Scientist: What surface does this minibinder cover on its target, an FHA domain protein from Aphanizomenonaceae?

The target sequence: MQIKLISENKLTEEQEEQVFTLPIAIGRDITQFPAVINGETVTPVVLLDSHKQISRFHAQITLENNQLYVEDKSANGTEVNGEKLLKQRRTLNSGDRLAIGNHTITVILIGLTQVSHQKSVVGCVRLHKSCK

The starting binder: NSEEEREELKDELTNLILRVKKEFRGRSVGYALTEEEKEEIRRRARKIFGEKALPILEEILEKWRQYIKRLAYYMGLSEEELQ

Colleague: It covers a largely nonpolar patch with charged edges, using its first and third helices and a loop. All structures and binding effects discussed here are computed rather than measured. Each step modifies the incumbent, the best design so far.

Scientist: What comes of the binder substitutions Asp11→Phe in helix 1 and Leu71→Gly in helix 3?

Colleague: They score far below the start. Phe11 still touches target Arg28 and Lys52 but cannot form aspartate's salt bridges with them. Glycine gives up leucine's packing against target Ala35 and Pro44, and the binder shifts.

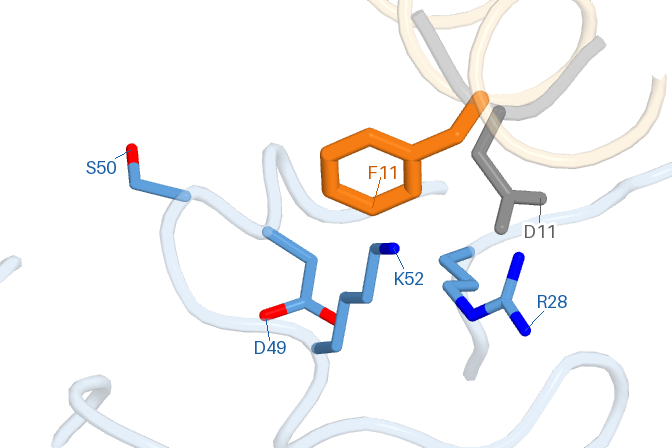
Asp11→Phe, with the old side chain gray, the new one orange, and target Arg28, Asp49, Ser50 and Lys52 blue. Dashes in these pictures mark polar contacts in a single prediction; a bond that most other predictions lack is treated as absent in the text.

Scientist: And Glu7→Asp in helix 1 with Tyr67→Glu in helix 3?

Colleague: That is expected to reduce affinity greatly. Asp7 keeps the salt bridge to target Arg56. Tyr67, however, nestles among target Ile30, Phe33, Pro34, Ala35 and Pro44, hydrogen-bonding to the Pro34 backbone. Glutamate only grazes this patch, where its charge is probably unwelcome.

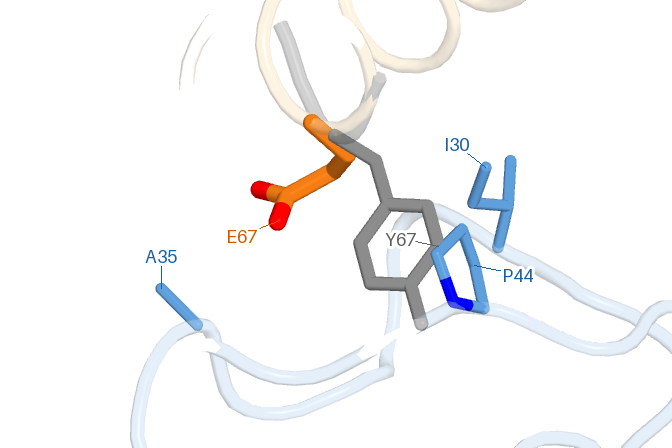
Tyr67→Glu near target Ile30, Ala35 and Pro44, with the old binder overlaid on the new pose.

Scientist: What about Ser28→Tyr in the loop, with Leu71→Phe?

Colleague: The pair scores far below the incumbent. Ser28 normally hydrogen-bonds to target Glu16. The larger rings may not fit, but the variant cannot be placed reliably, so its contacts are unknown.

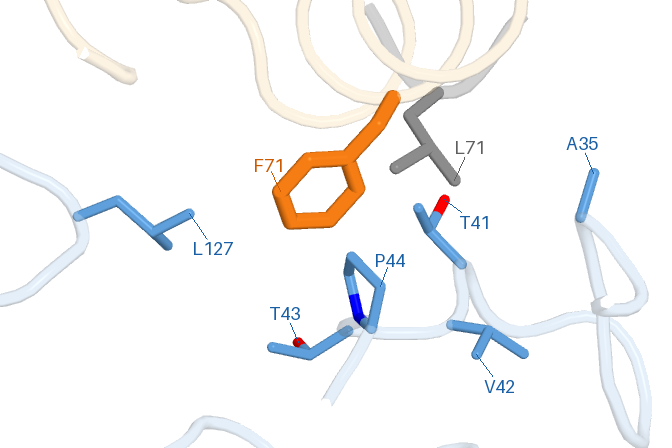
Leu71→Phe near target Ala35, Thr41 and Pro44.

Scientist: Within helix 3, how do Lys63→Gln and Leu71→Met fare?

Colleague: Expected affinity falls sharply. In the incumbent, Lys63 rests against target Thr31, and Leu71 against target Ala35 and Pro44. Again the variant's placement is too uncertain to explain the loss.

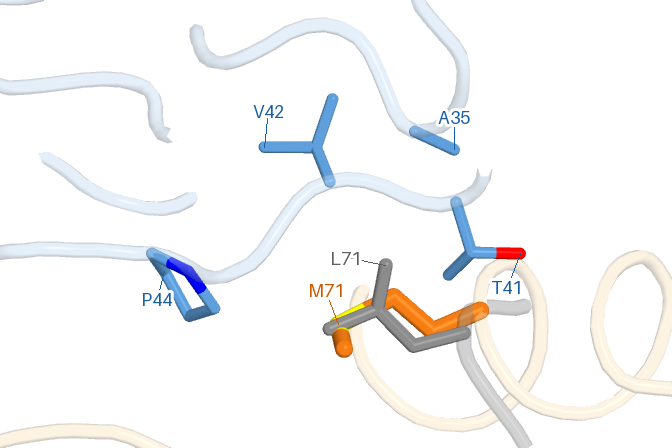
Leu71→Met near target Ala35, Thr41, Val42 and Pro44.

Scientist: Suppose Val29→Tyr in the loop accompanies Tyr67→Val.

Colleague: That scores below the incumbent. Position 29 trades target Gln18 for Phe20, Val45, Leu47 and a hydrogen bond to Ser7. Val67 retains only target Ile30 and Pro44, and the binder shifts, loosening Leu71. Those losses seem to outweigh the gains.

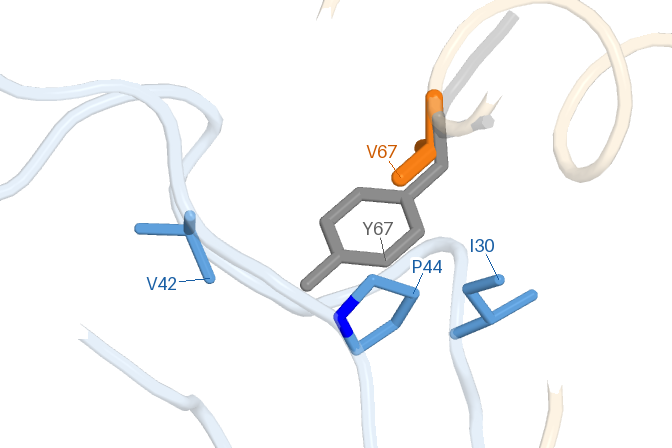
Tyr67→Val near target Ile30, Val42 and Pro44, with the old binder overlaid on the new pose.

Scientist: What do Asp11→Glu and, in helix 3, Arg70→His do?

Colleague: They are expected to reduce affinity greatly. Glu11 keeps the salt bridge to target Arg28 but loses the one to Lys52, while His70 draws away from target Ala35. The binder moves, and either substitution could be responsible.

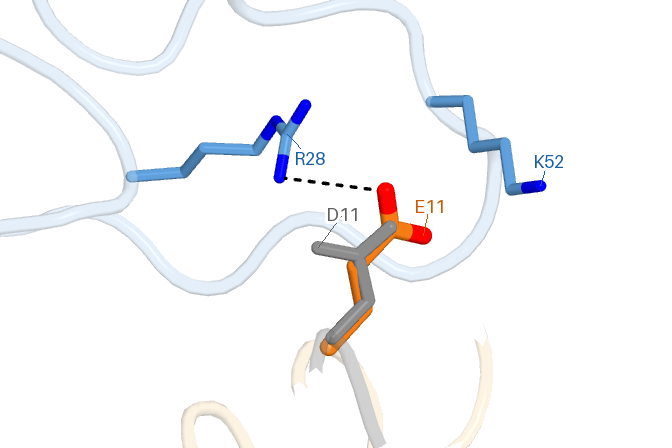
Asp11→Glu beside target Arg28 and Lys52.

Scientist: And Val29→Gly?

Colleague: It scores above the start and becomes the incumbent. Valine's contact with target Gln18 mostly disappears, while binder Lys22 gains a salt bridge to target Glu16. Perhaps a more flexible loop lets nearby residues settle.

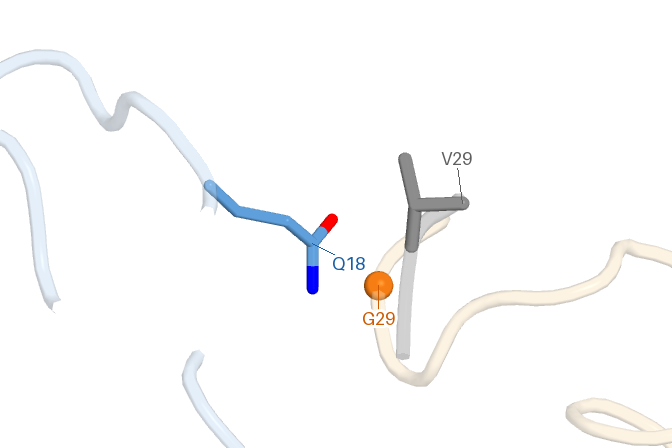
Val29→Gly beside target Gln18.

Scientist: How does Arg27→Ala in the loop do with Leu71→Met?

Colleague: It scores far below the Gly29 incumbent. Ala27 hardly reaches target Gln18, where arginine rests. Leu71 in this incumbent touches target Ala35, Thr41 and Pro44, but methionine holds only Pro44. The binder shifts, gaining Tyr31 contacts but breaking Ser28's hydrogen bonds.

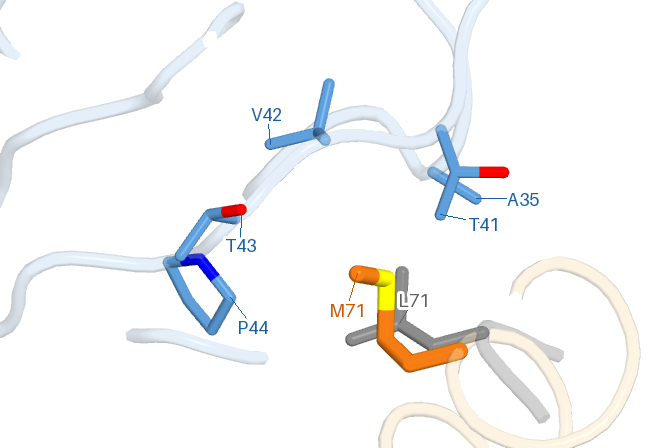
Leu71→Met near target Ala35, Thr41 and Pro44.

Scientist: What follows from Leu18→Pro in helix 1 and Tyr67→Asn?

Colleague: A large reduction in expected affinity, with no dependable arrangement of the complex. Proline may distort the helix where Leu18 meets target Val46 and Leu48, and asparagine lacks tyrosine's broad packing surface.

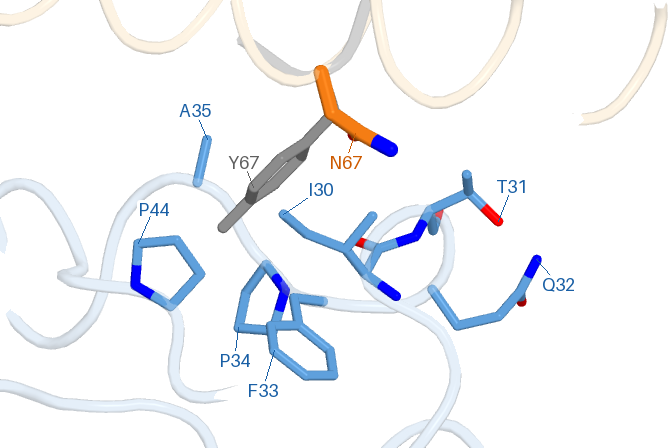
Tyr67→Asn near target Ile30, Phe33, Pro34 and Pro44, with the variant overlaid on the earlier pose.

Scientist: Take Thr14→Leu in helix 1 with Gly29→Gln.

Colleague: These are expected to enhance affinity, and both carry forward. Threonine only brushes target Arg28, whereas leucine lies against target Asp29. Gln29 reaches target Gln18, Phe20 and Val45 and hydrogen-bonds to the Val46 backbone. This step cannot divide the credit.

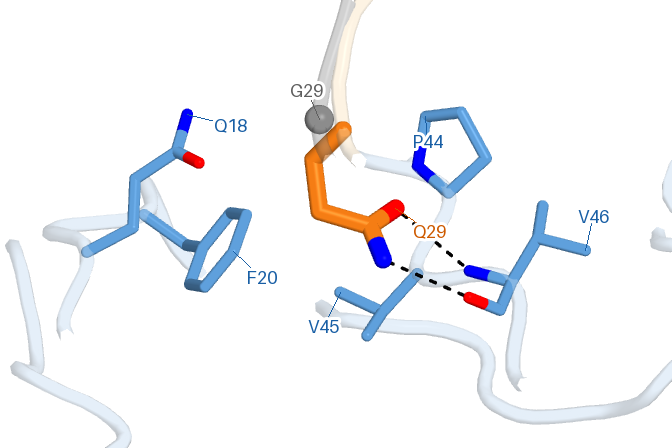
Gly29→Gln among target Gln18, Phe20, Val45 and Val46.

Scientist: What does Gln29→Ala do?

Colleague: Alanine scores below the new incumbent. It makes no lasting target contact, and neighbouring Ser28 loses its hydrogen bonds to target Glu16. Since nothing else is substituted, glutamine appears to matter, probably by fastening the loop to the target's strands.

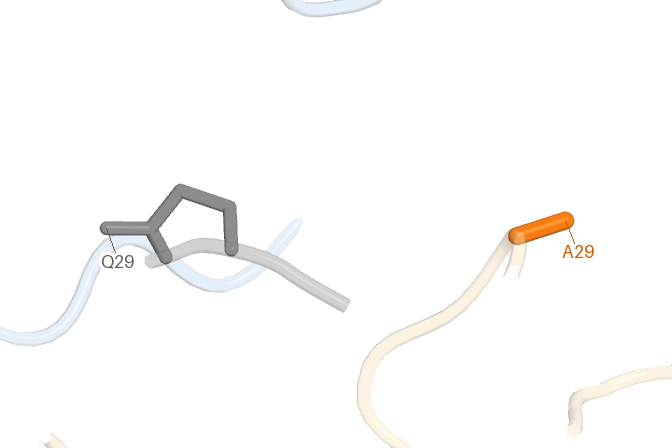
Gln29→Ala, with the old binder overlaid on the new pose and no target residue near enough to draw.

Scientist: And Lys22→Gln in helix 1 alongside Leu71→Glu?

Colleague: Predicted affinity drops steeply. Neutral Gln22 forfeits the salt bridges to target Glu14 and Glu16. Glu71 merely skims the surface leucine covers, which probably offers a carboxylate little in return for shedding water.

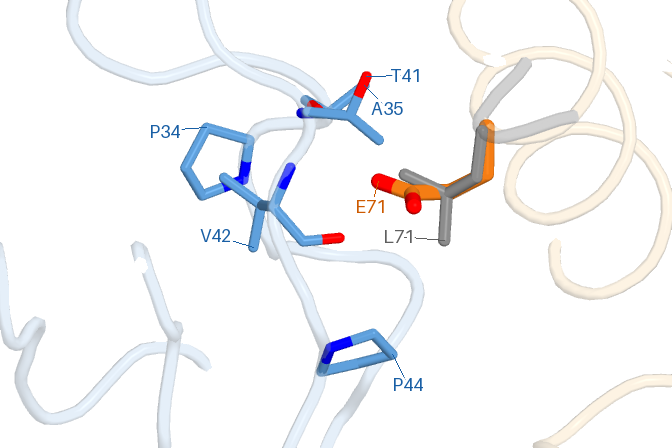
Leu71→Glu near target Ala35, Thr41, Val42 and Pro44.

Scientist: How about Asn15→Ala in helix 1 with Tyr67→Trp?

Colleague: The variant scores far below the incumbent. Ala15 still touches target Leu48 but loses the hydrogen bond to the target's Asp49 backbone. Trp67 bonds to the backbone at target Ile30 and Phe33, yet gives up Pro34 and Ala35 as the binder shifts. Either change could be costly.

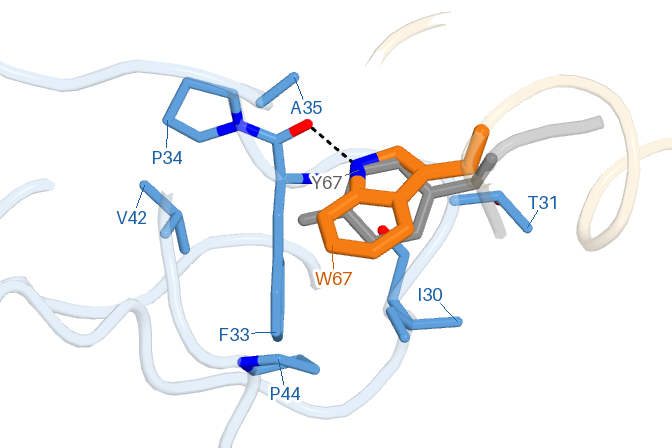
Tyr67→Trp among target Ile30, Thr31, Phe33 and Pro44.

Scientist: What happens with Leu14→Trp and Gln29→Ile?

Colleague: They are expected to reduce affinity greatly. Position 14 moves from target Asp29 to Ile30 and Thr31, and binder Asn15 loses its hydrogen bond. Ile29, lacking glutamine's amide, forms no bond to target Val46 and only grazes Gln18.

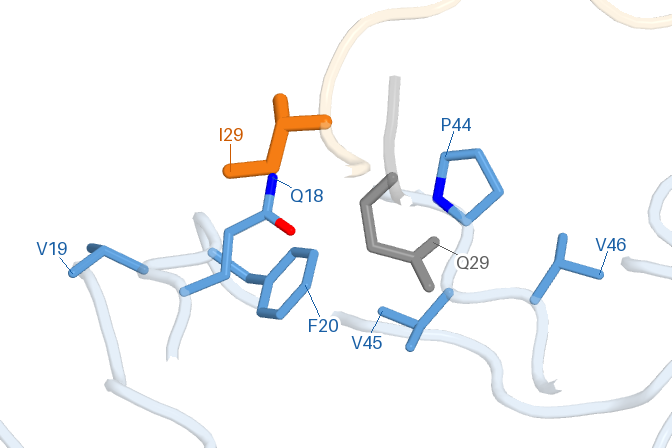
Gln29→Ile near target Gln18, Phe20, Val45 and Val46.

Scientist: And Leu18→Glu with Tyr31→Arg in the loop?

Colleague: Together they score far below the incumbent. Leu18 spans target Val46, Leu47 and Leu48, while glutamate keeps only Val46. Arg31 loses tyrosine's hold on target Pro44. Both put charge where nonpolar packing was, a plausible cause.

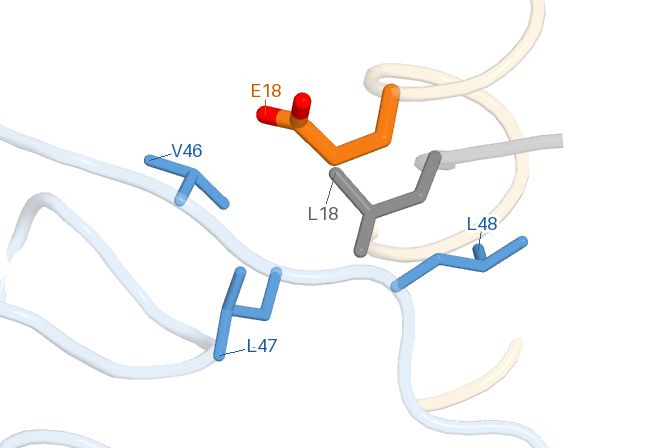
Leu18→Glu beside target Val46, Leu47 and Leu48.

Scientist: Within helix 1, what of Leu18→Ile and Lys21→Arg?

Colleague: This pair is expected to enhance affinity and joins the incumbent. Ile18 keeps only target Val46, which Arg21 brushes where lysine has no lasting contact. Binder Gln29 also gains packing against that valine. The fit there may be snugger, though the contacts do not clearly explain the gain.

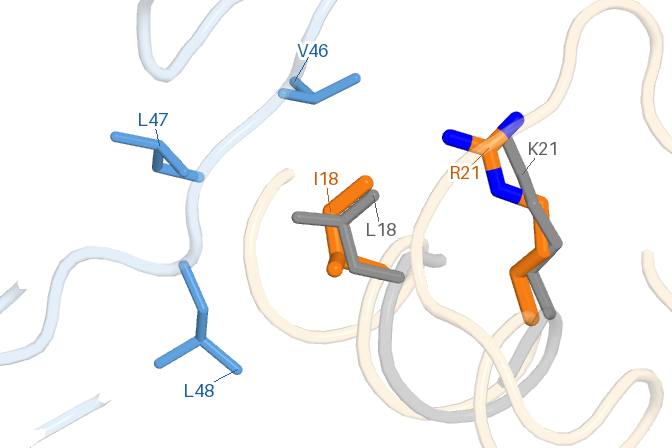
Leu18→Ile and Lys21→Arg beside target Val46, Leu47 and Leu48.

Scientist: In the loop, how do Arg27→Lys and Gln29→Val compare?

Colleague: They score below the incumbent. Lys27 sits closer against target Gln18, and Val29 still touches target Phe20 and Val45. The packing and hydrogen bond at target Val46 vanish, however, which may be the cost.

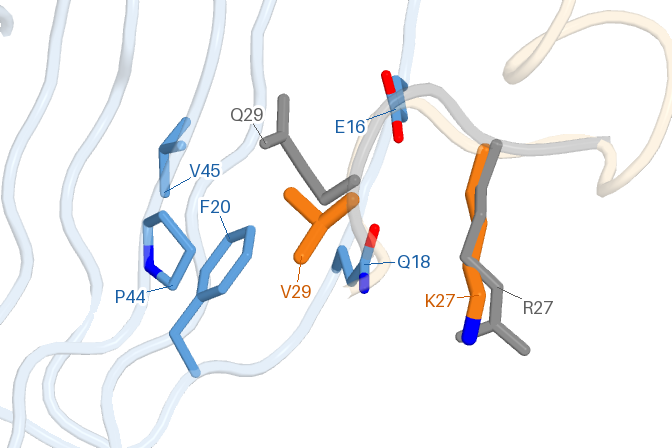
Gln29→Val and Arg27→Lys near target Gln18, Phe20 and Val45, with the old binder overlaid on the new pose.

Scientist: What about Leu14→Lys?

Colleague: It is expected to reduce affinity. Lysine keeps the contact with target Asp29 and adds a salt bridge, but also brings its positive charge near target Arg28. Repulsion may outweigh the new pairing.

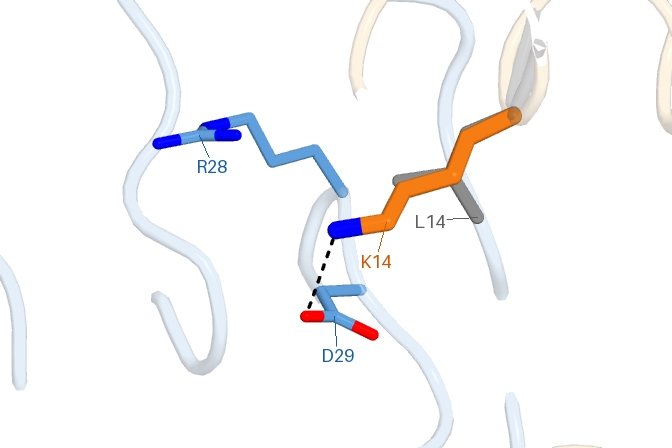
Leu14→Lys beside target Arg28 and Asp29, with the old binder overlaid on the new pose.

Scientist: And Arg19→Pro in helix 1?

Colleague: It scores about level with the incumbent, so Arg19 stays. Proline often disrupts helices, but here it preserves the contact with target Leu48, suggesting that arginine's charge contributes little.

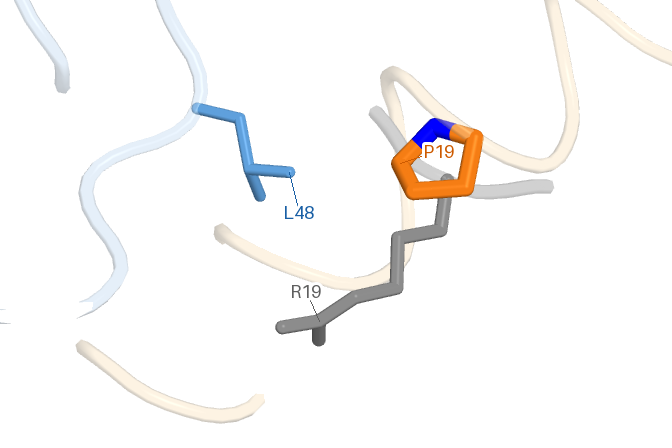
Arg19→Pro beside target Leu48.

Scientist: Which design comes out best overall?

Colleague: The one carrying Thr14→Leu, Leu18→Ile, Lys21→Arg and Val29→Gln, the last by way of glycine. It scores far above the start, with a confidently predicted interface.

Its sequence: NSEEEREELKDELLNLIIRVRKEFRGRSQGYALTEEEKEEIRRRARKIFGEKALPILEEILEKWRQYIKRLAYYMGLSEEELQ

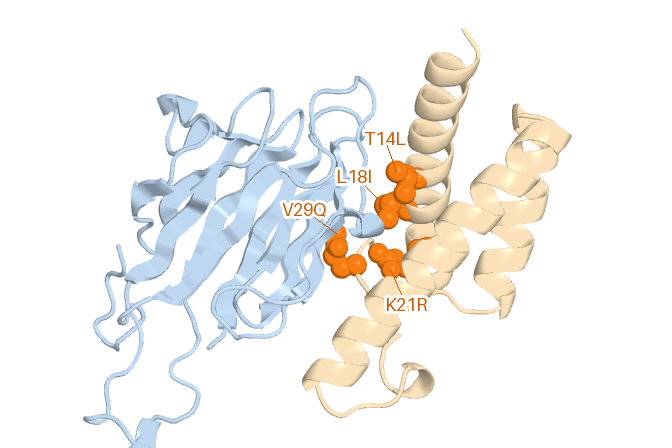
The final complex, with the target pale blue, the binder pale orange and side chains that differ from the start as orange spheres.

Scientist: So what does this target want from a binder?

Colleague: In helix 3, the predictions favor Tyr67 and Leu71 over the nonpolar patch around target Ala35 and Pro44. Every replacement of either scores lower, though always alongside another substitution. In the loop, they favor Gln29, which combines packing with a hydrogen bond to the target's Val46 backbone, and Ser28 bonded to target Glu16.

In helix 1, they favor aliphatic side chains at positions 14 and 18, with Arg21 accompanying Ile18, and Asn15 bonded to the backbone of target Asp49. Complementary charges line the edges: binder Glu7, Glu8 and Asp11 face target Arg56, Lys52 and Arg28 respectively, and binder Lys22 faces target Glu14 and Glu16.

They disfavor charge on the nonpolar patches, loss of the amide at position 29, and a new salt bridge that also places like charges side by side.